# Side-chain substitutions in a minibinder against ATP synthase subunit delta

A binder at this site on ATP synthase subunit delta from *Alkalihalophilus pseudofirmus* faced a mixed surface. Leucine, valine and phenylalanine side chains lay among acidic and polar groups, so the problem was to cover the nonpolar parts without stranding their neighbours away from water. All structures and binding effects described here were computed, not measured.

Target sequence: MSNQAVANRYAYALFQLAEEKSILSQVVQEMELVKEVVNTTPEFLQLLSHPKVTTEKKRAFIENSFKDSLSETSLHTLLLLVENKRIESLVDMIDSFKEMSYEAQDMAEAVVYSAKPLTSEEQAQIAVIFAKKVNKAKLLVTNVVNKDLLGGLKIRIGDRIYDGSVKSQLDRLERQLIAGTR

Starting binder, 93 residues: SEDEKKIFEIEIKVLEIAILPSLKQVLKAGKPTEKTYDELVRQLKRTIKIAKEHKDNPLARKIKKRLKKAFRKFLKKVGVEPDEDVQETLDSD

Structure prediction before any mutation:
């Protein structure tokens, strides 16, 4: 069975449990925390995959590390991956789980590029406006500052780009003037 | 043992990382929910206690120092007087 097929099975099981307990958003945040640990602490996966570390020690390590920061549902999922020797599928499982969770909530992620940091209120307004534009119930906005923008906003949602930057608007005007449109 | 020392060092790093997102959010906004406050206090107290139990470990001492500083900054930002248990956590080595 491929790593991705294993990851999808664990992700679906986690998704079903989180949905049943009505903690889907909480588990998404918890899985993002686990992925952050993996990304910033290379020794984490090295320890959990190490053949000379017993399953009992790996389990205790997971419990000691996450007892206070993960729900029982999320913690048990990590323990199952360790017990079944599937920890290499952890990141793929998290990604698949997040995709399932966003689809179930009719949500999408949006990256908003701006010349200056956006306030929380501005990000909320953008989320509402563009959720309607892309026919989604909710957008999860991440603001990325890009000083090379002259002004305005550039928004990426999946494969779509909404470019309201000053540069893009000036380019659009230039094309209209060249075409001689009146 | 050396293996146990390395496992502990990874554990304490992960515990510190687990605190940072909630702490950053509160330091920015300044008014956590009662649940968020209780969870942060619990995590900070526990992690500092674990670090104190490994005072011979240089990483544990470094993390303890960082977390105490962050804990004091958090309490000042939120404007809550520490109870006796929290004060002991901050004052003792």
């Amino acid at each position: 069975m491929s790593n991705q097929a294993v990851a999808n099975r664990y992700a679906y099981a986690l998704f079903q449990l989180a949905e049943e307990k009505s903690i889907l958003s909480q588990v998404v945040q918890e899985m993002e925390l686990v992925k952050e640990v993996v990304n910033t602490t290379p020794e984490f996966l090295q320890l959990l995959s190490h053949p000379k570390v017993t399953t009992e020690k790996k389990r205790a390590f997971i419990e000691n590390s996450f007892k206070d920061s993960l729900s029982e549902t999320s913690l048990h999922t990590l323990l199952l991956l360790v017990e079944n020797k599937r920890i290499e599928s952890l990141v793929d499982m998290i990604d698949s789980f997040k995709e399932m969770s966003y689809e179930a909530q009719d949500m999408a992620e949006a990256v908003v590029y701006s010349a200056k940091p956006l306030t929380s209120e501005e990000q909320a307004q953008i989320a509402v406006i563009f959720a309607k534009k892309v026919n989604k119930a909710k957008l999860l906005v991440t603001n990325v500052v890009n000083k090379d923008l002259l002004g305005g906003l550039k928004i990426r949602i999946g494969d779509r780009i909404y470019d309201g930057s000053v540069k893009s608007q000036l380019d659009r005007l230039e094309r209209q003037l060249i075409a001689g449109t009146r | 043992s050396e293996d146990e020392k390395k496992i502990f060092e990874i554990e304490i790093k992960v515990l510190e990382i687990a605190i940072l997102p909630s702490l950053k959010q509160v330091l920015k906004a300044g008014k956590p929910t009662e649940k968020t406050y209780d969870e942060l206090v619990r995590q900070l107290k526990r992690t500092i206690k674990i670090a104190k139990e490994h005072k011979d470990n240089p990483l544990a001492r470094k993390i303890k120092k960082r977390l105490k500083k962050a804990f004091r900054k958090f309490l000042k930002k939120v404007g809550v007087e520490p109870d006796e248990d929290v004060q002991e956590t901050l004052d003792s080595d």

The binder met the target mainly through helix 1, with support from helix 2. Each trial altered the baseline, meaning the best design up to that point, and was compared with it.

## 1. Ile10 to Lys

Ile10, in binder helix 1, rested against target Glu43, Leu47 and Phe61. Replacing it with lysine was predicted to be severely harmful. No reliable binding arrangement emerged, probably because a charged group was costly to bury beside Leu47 and Phe61. The baseline kept Ile10.

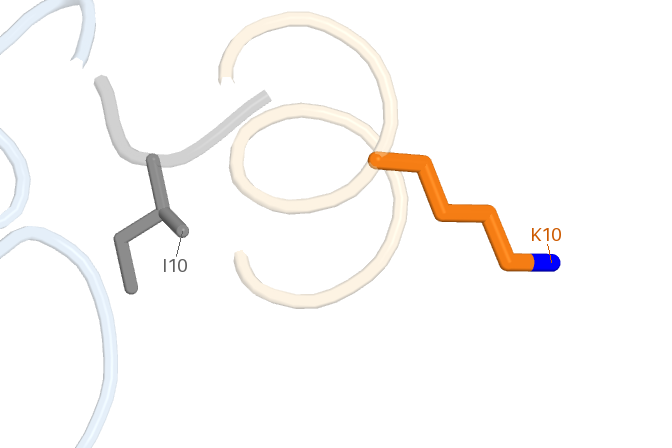
Ile10 to Lys, with the old binder overlaid on the new pose, the old side chain gray and the new one orange; target residues, blue in close-ups, were too distant to draw. Only one of the repeated predictions is pictured each time, with dashes for its possible hydrogen bonds; the text counts only contacts that most of the models share.

## 2. Ile17 to Arg and Ala18 to Ile

In helix 1, Ile17 lay against target Val37, while Ala18 only grazed target Leu33 and Ser69. The double substitution gave a better predicted binder, which became the baseline.

Arg17 hydrogen-bonded to target Thr41 and the backbone of Thr40, and Ile18 settled against target Leu33 and Phe66, although binder Val14 lost its contact with Phe66. Filling the nonpolar space beside position 18 may have helped, as may the new polar contacts; the trial did not separate them.

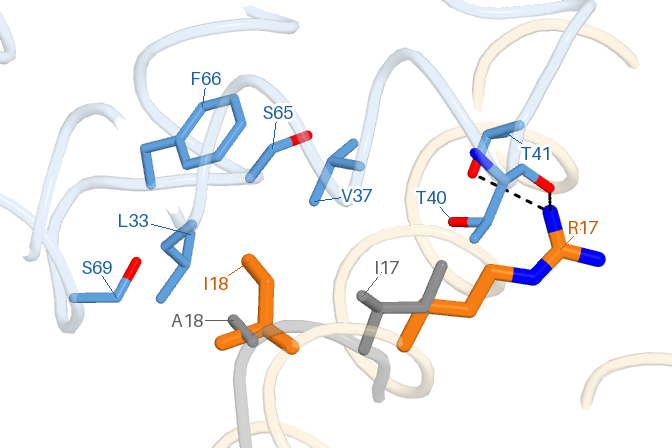
Ile17 to Arg and Ala18 to Ile, with target residues including Leu33, Val37, Thr40, Thr41 and Phe66.

## 3. Glu11 to Leu and Arg42 to Phe

Glu11 in helix 1 touched target Phe61 and hydrogen-bonded to Asn64, and Arg42 in helix 2 hydrogen-bonded to the backbone of target Asp68. With both replaced, predicted affinity decreased sharply.

The binder could no longer be placed with confidence. Losing polar contacts on both helices at once was a possible cause, but neither substitution could be blamed alone. Both were dropped.

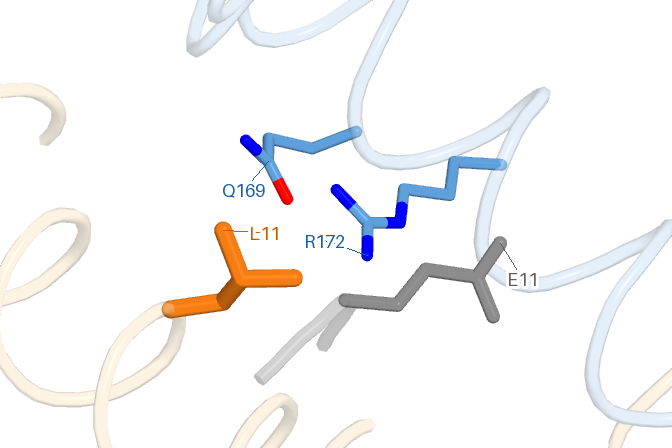
Glu11 to Leu, with the old binder overlaid on the new pose and target Gln169 and Arg172 drawn.

## 4. Glu11 to Phe and Glu39 to Thr

Glu11, beside target Phe61 and Asn64, now changed together with Glu39, a helix 2 residue with no consistent target contact. The pair was predicted to be slightly helpful and was carried forward.

Phe11 lay across target Phe61, Asn64 and Ser65, and Thr39 brushed target Asp68. The hydrogen bond from position 11 disappeared, as did the salt bridge from binder Arg46 to Asp68. Aromatic packing may have narrowly outweighed these losses, though a contribution from Thr39 could not be excluded.

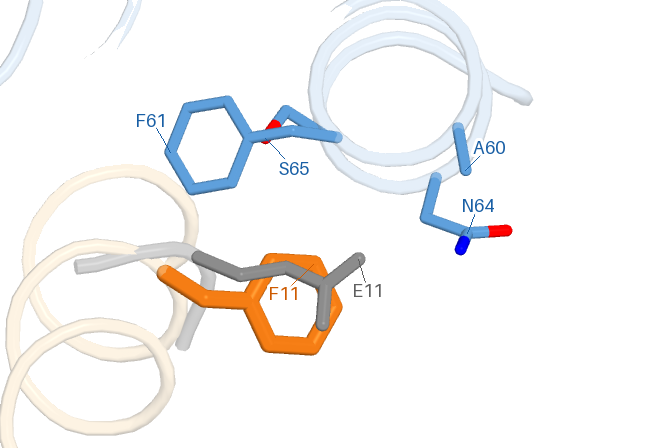
Glu11 to Phe, with target Ala60, Phe61, Asn64 and Ser65.

## 5. Pro21 to Tyr

Pro21 in helix 1 scarcely reached target Glu36. Tyrosine in its place was predicted to stabilize the complex, and it entered the baseline.

Tyr21 covered target Glu32, Leu33 and Glu36. Elsewhere, binder Ile7 reached target Phe61, and binder Arg17 lost its hydrogen bond to the target Thr40 backbone. The longer side chain probably helped by extending the interface. Removing proline, which cannot donate a backbone hydrogen bond, may also have suited the helix.

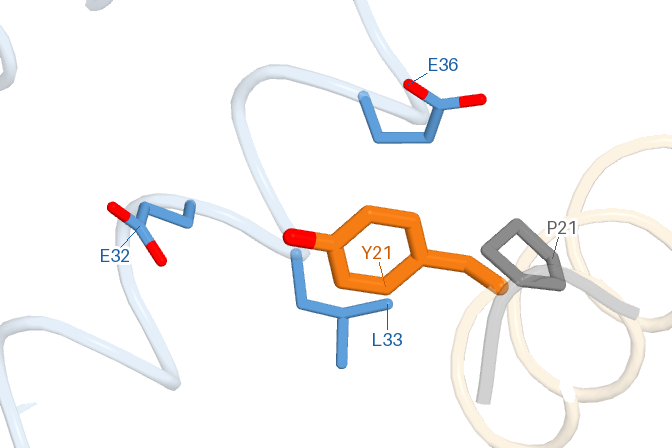
Pro21 to Tyr, with target Glu32, Leu33 and Glu36.

## 6. Leu23 to Met and Thr89 to Val

Neither Leu23 in helix 1 nor Thr89 in helix 4 had a lasting contact with the target. Their substitution was predicted to be harmless but brought no gain, so the baseline stood. The new side chains also stayed off the interface, which probably explained the result despite some shifts in other contacts.

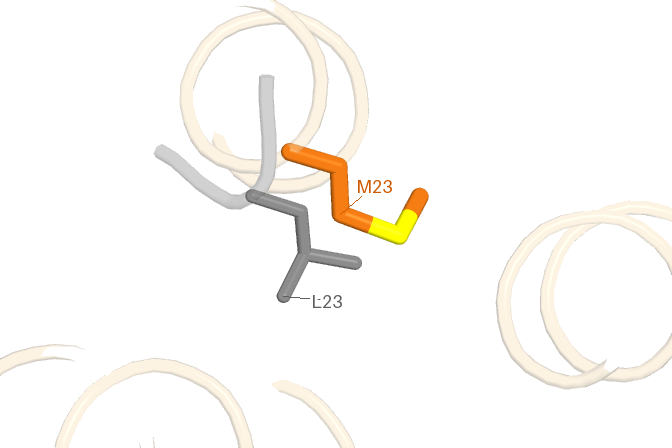
Leu23 to Met, with no target residue near enough to draw.

## 7. Leu15 to Thr

Leu15 in helix 1 leaned on target Ser65. With threonine there, predicted affinity hardly changed, and leucine was retained.

Thr15 only skimmed Ser65, while binder Gln43 shifted its hydrogen bond from target Ser69 to the Asp68 backbone. Leucine's contact with a small polar residue appeared to be worth little.

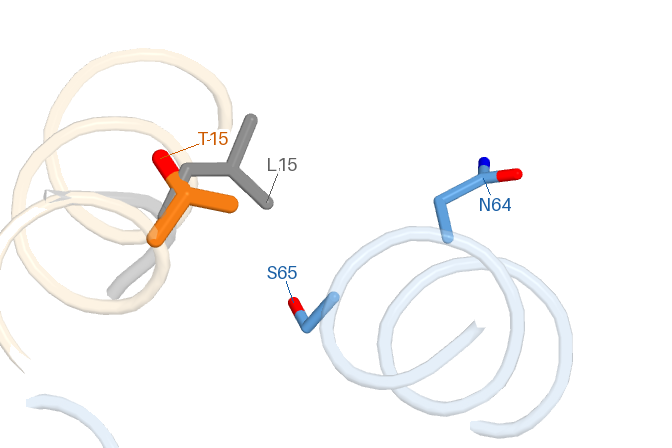
Leu15 to Thr, with target Asn64 and Ser65.

## 8. Leu15 to Lys and Arg17 to Tyr

Leu15 touched target Ser65, and in this baseline Arg17 lay along target Glu36, Val37 and Thr40, forming a salt bridge with Glu36. The variant was a poorer predicted binder and was set aside.

Lys15 kept the Ser65 contact and hydrogen-bonded to its backbone. Tyr17 covered the same residues as arginine, with a hydrogen bond replacing the salt bridge. However, binder Ile7, Ile10 and Phe11 lost contact with target Phe61, Leu47 and Ser65, respectively. The pair may therefore have disturbed the seating of helix 1.

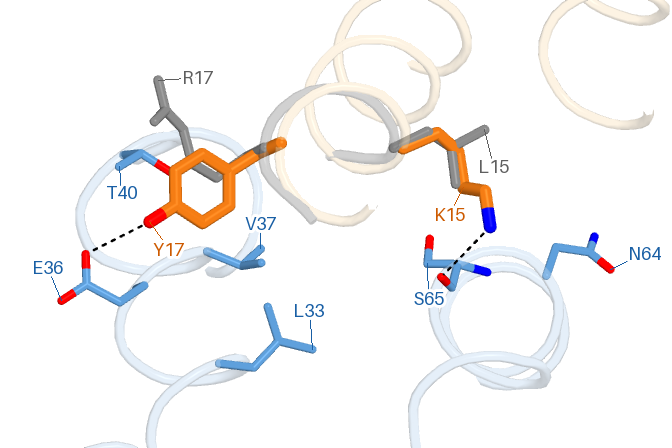
Leu15 to Lys and Arg17 to Tyr, with target residues including Glu36, Val37, Thr40 and Ser65.

## 9. Ile10 to Phe

Phenylalanine replaced the binder isoleucine that sat against target Glu43, Leu47 and Phe61. This was predicted to destabilize the complex, so Ile10 stayed.

Phe10 kept those partners and added target Thr41 and Phe44. Yet binder Ile7 came away from Leu47 and Phe61, and binder Phe11 from target Ser65. The ring was probably too bulky, gaining its own contacts at the expense of its neighbours.

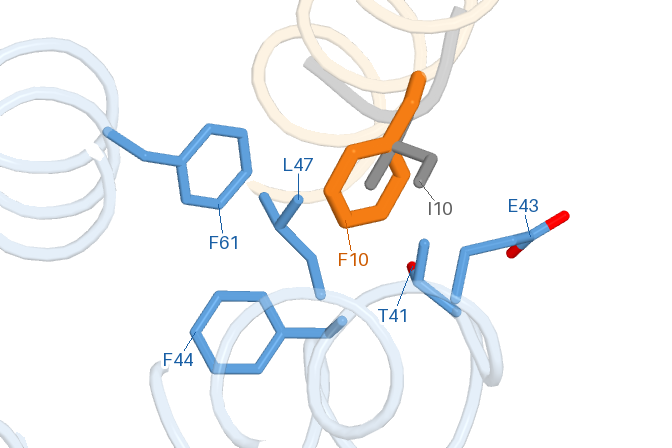
Ile10 to Phe, with target Thr41, Glu43, Phe44, Leu47 and Phe61.

## 10. Val80 to Ile and Glu88 to Asp

Val80 in a binder loop and Glu88 in helix 4 had no regular partners on the target. The variant was neither superior nor inferior by the score and was not adopted. Ile80 and Asp88 likewise made no stable contact, and such conservative changes off the interface presumably mattered little.

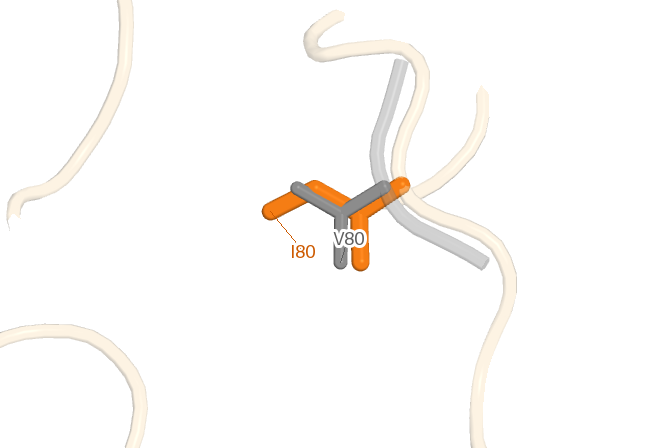
Val80 to Ile, with no target residue close enough to show.

## 11. Ile10 to Leu and Arg17 to Val

Ile10 contacted target Glu43, Leu47 and Phe61, and Arg17 spanned target Glu36, Val37 and Thr40. Together the substitutions left predicted affinity about the same, and the baseline was unchanged.

Leu10 kept isoleucine's partners and also reached target Phe44, while Val17 touched Glu36 and Val37 without a salt bridge. Unless opposing effects cancelled, position 10 accepted another aliphatic residue of the same size, and the salt bridge was dispensable.

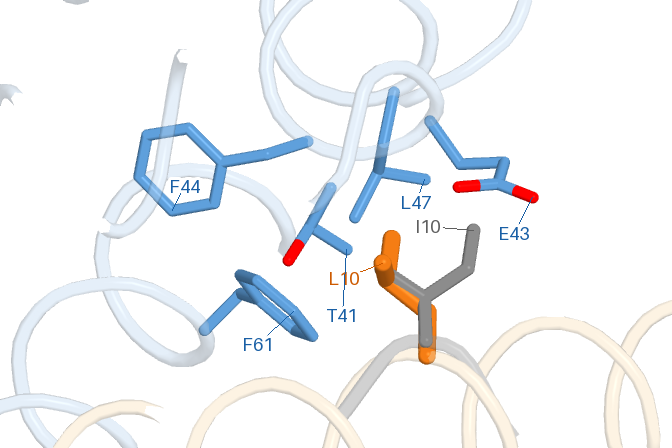
Ile10 to Leu, with target Thr41, Glu43, Phe44, Leu47 and Phe61.

## 12. Lys13 to Asn and Leu15 to Ser

Lys13 in helix 1 formed a salt bridge with target Glu43, and Leu15 met target Ser65. Shortening both was predicted to be harmless, without a gain to carry forward.

Asn13 made only glancing contact with target Thr41, and Ser15 had no persistent partner. The original contacts were probably minor, although new ones from binder Val14 to target Thr41 and binder Ile18 to target Val37 may have compensated.

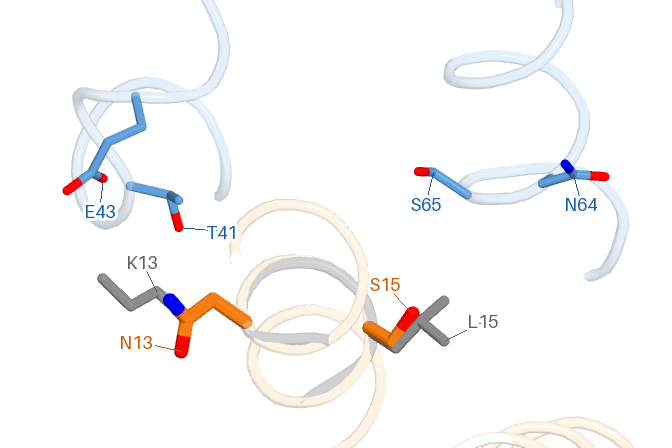
Lys13 to Asn and Leu15 to Ser, with target Thr41, Glu43, Asn64 and Ser65.

## 13. Lys13 to Arg and Arg17 to Asn

Binder Lys13 and Arg17 formed salt bridges with target Glu43 and Glu36, respectively. By the score, this variant was about level with the baseline, which remained in place.

Arg13 preserved the bridge to Glu43, while Asn17 hydrogen-bonded to target Thr40 and Thr41. Position 17 again seemed able to do without a positive charge.

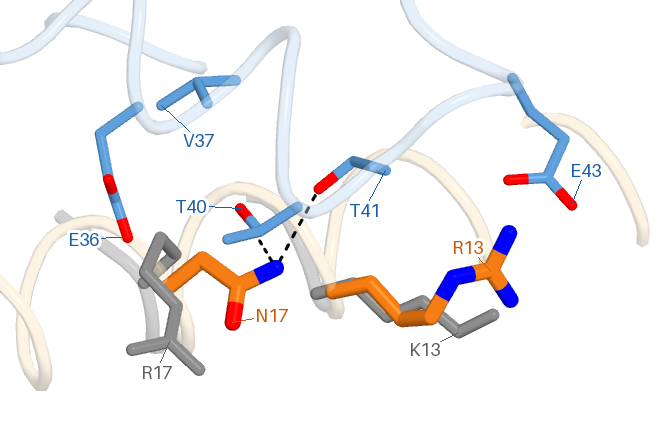
Lys13 to Arg and Arg17 to Asn, with target Glu36, Val37, Thr40, Thr41 and Glu43.

## 14. Glu81 to Asp

Glu81, in a binder loop, did not consistently touch the target. Aspartate gave a comparable predicted binder and was not kept. It preserved the charge and remained off the interface, so it probably had little means of affecting the complex.

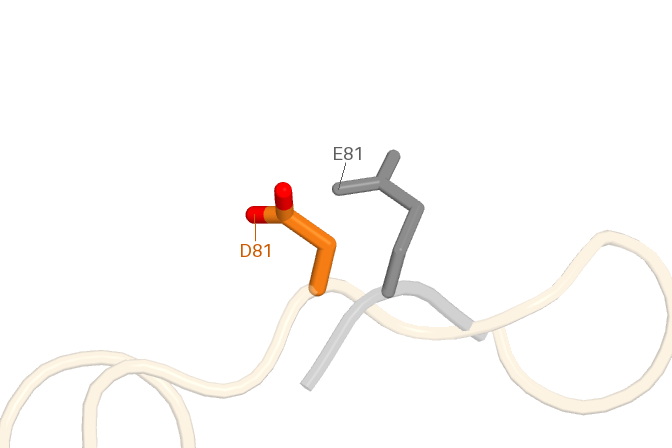
Glu81 to Asp, with no target residue within drawing range.

## 15. Tyr21 to Arg

Binder Tyr21 lay over target Glu32, Leu33 and Glu36. Arginine was predicted neither to stabilize nor to destabilize the complex appreciably, and tyrosine stayed.

Arg21 covered the same residues and formed salt bridges with Glu32 and Glu36. Reach seemed more important here than aromaticity or charge, perhaps because exposed salt bridges compete with water.

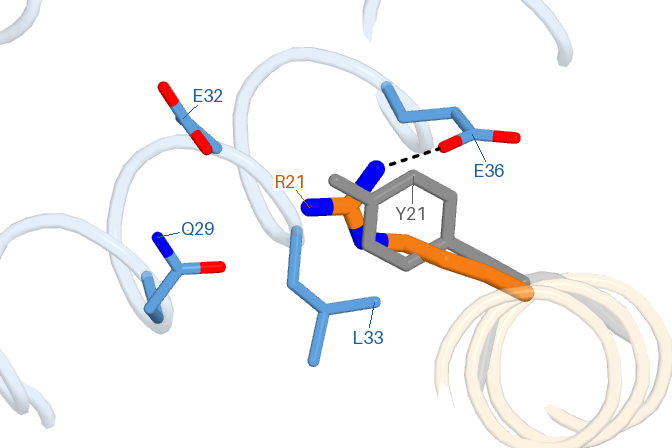
Tyr21 to Arg, with target Gln29, Glu32, Leu33 and Glu36.

## The final design and the target's preferences

The best design overall came from trial 5 and was a far better predicted binder than the start, with a confidently modelled interface. It carried Glu11 to Phe, Ile17 to Arg, Ala18 to Ile, Pro21 to Tyr and Glu39 to Thr.

Final sequence: SEDEKKIFEIFIKVLERIILYSLKQVLKAGKPTEKTYDTLVRQLKRTIKIAKEHKDNPLARKIKKRLKKAFRKFLKKVGVEPDEDVQETLDSD

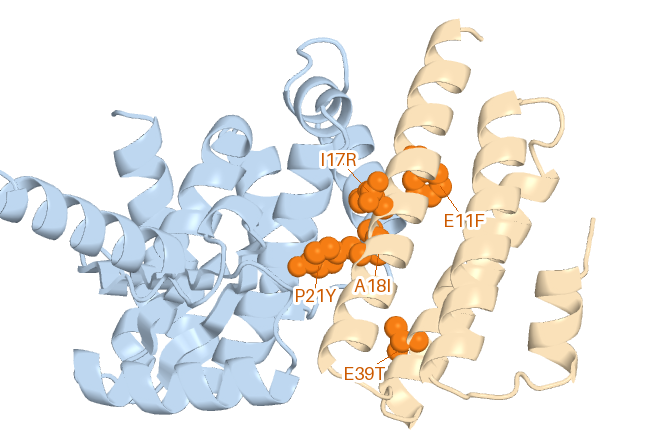
The whole final complex, with the target pale blue, the binder pale orange and side chains that differ from the start as orange spheres.

The predictions favored a largely nonpolar face on helix 1, with binder Ile7, Ile10, Phe11, Val14 and Ile18 covering target Leu33, Val37, Leu47, Phe61 and Phe66. Position 10 called for a medium aliphatic side chain, and position 21 for a long one, such as tyrosine or arginine, that reached target Glu32, Leu33 and Glu36. Phe11 and Ile18 belonged to favored pairs but were never tested alone.

Binder positions 13, 15 and 17 accepted varied side chains, and helix 2 supplied polar contacts through Arg42, Gln43 and Arg46. Extra salt bridges and changes away from the interface brought no clear predicted gain. The predictions argued against lysine or phenylalanine at binder position 10, proline at 21, and the combinations of Leu11 with Phe42 and Lys15 with Tyr17.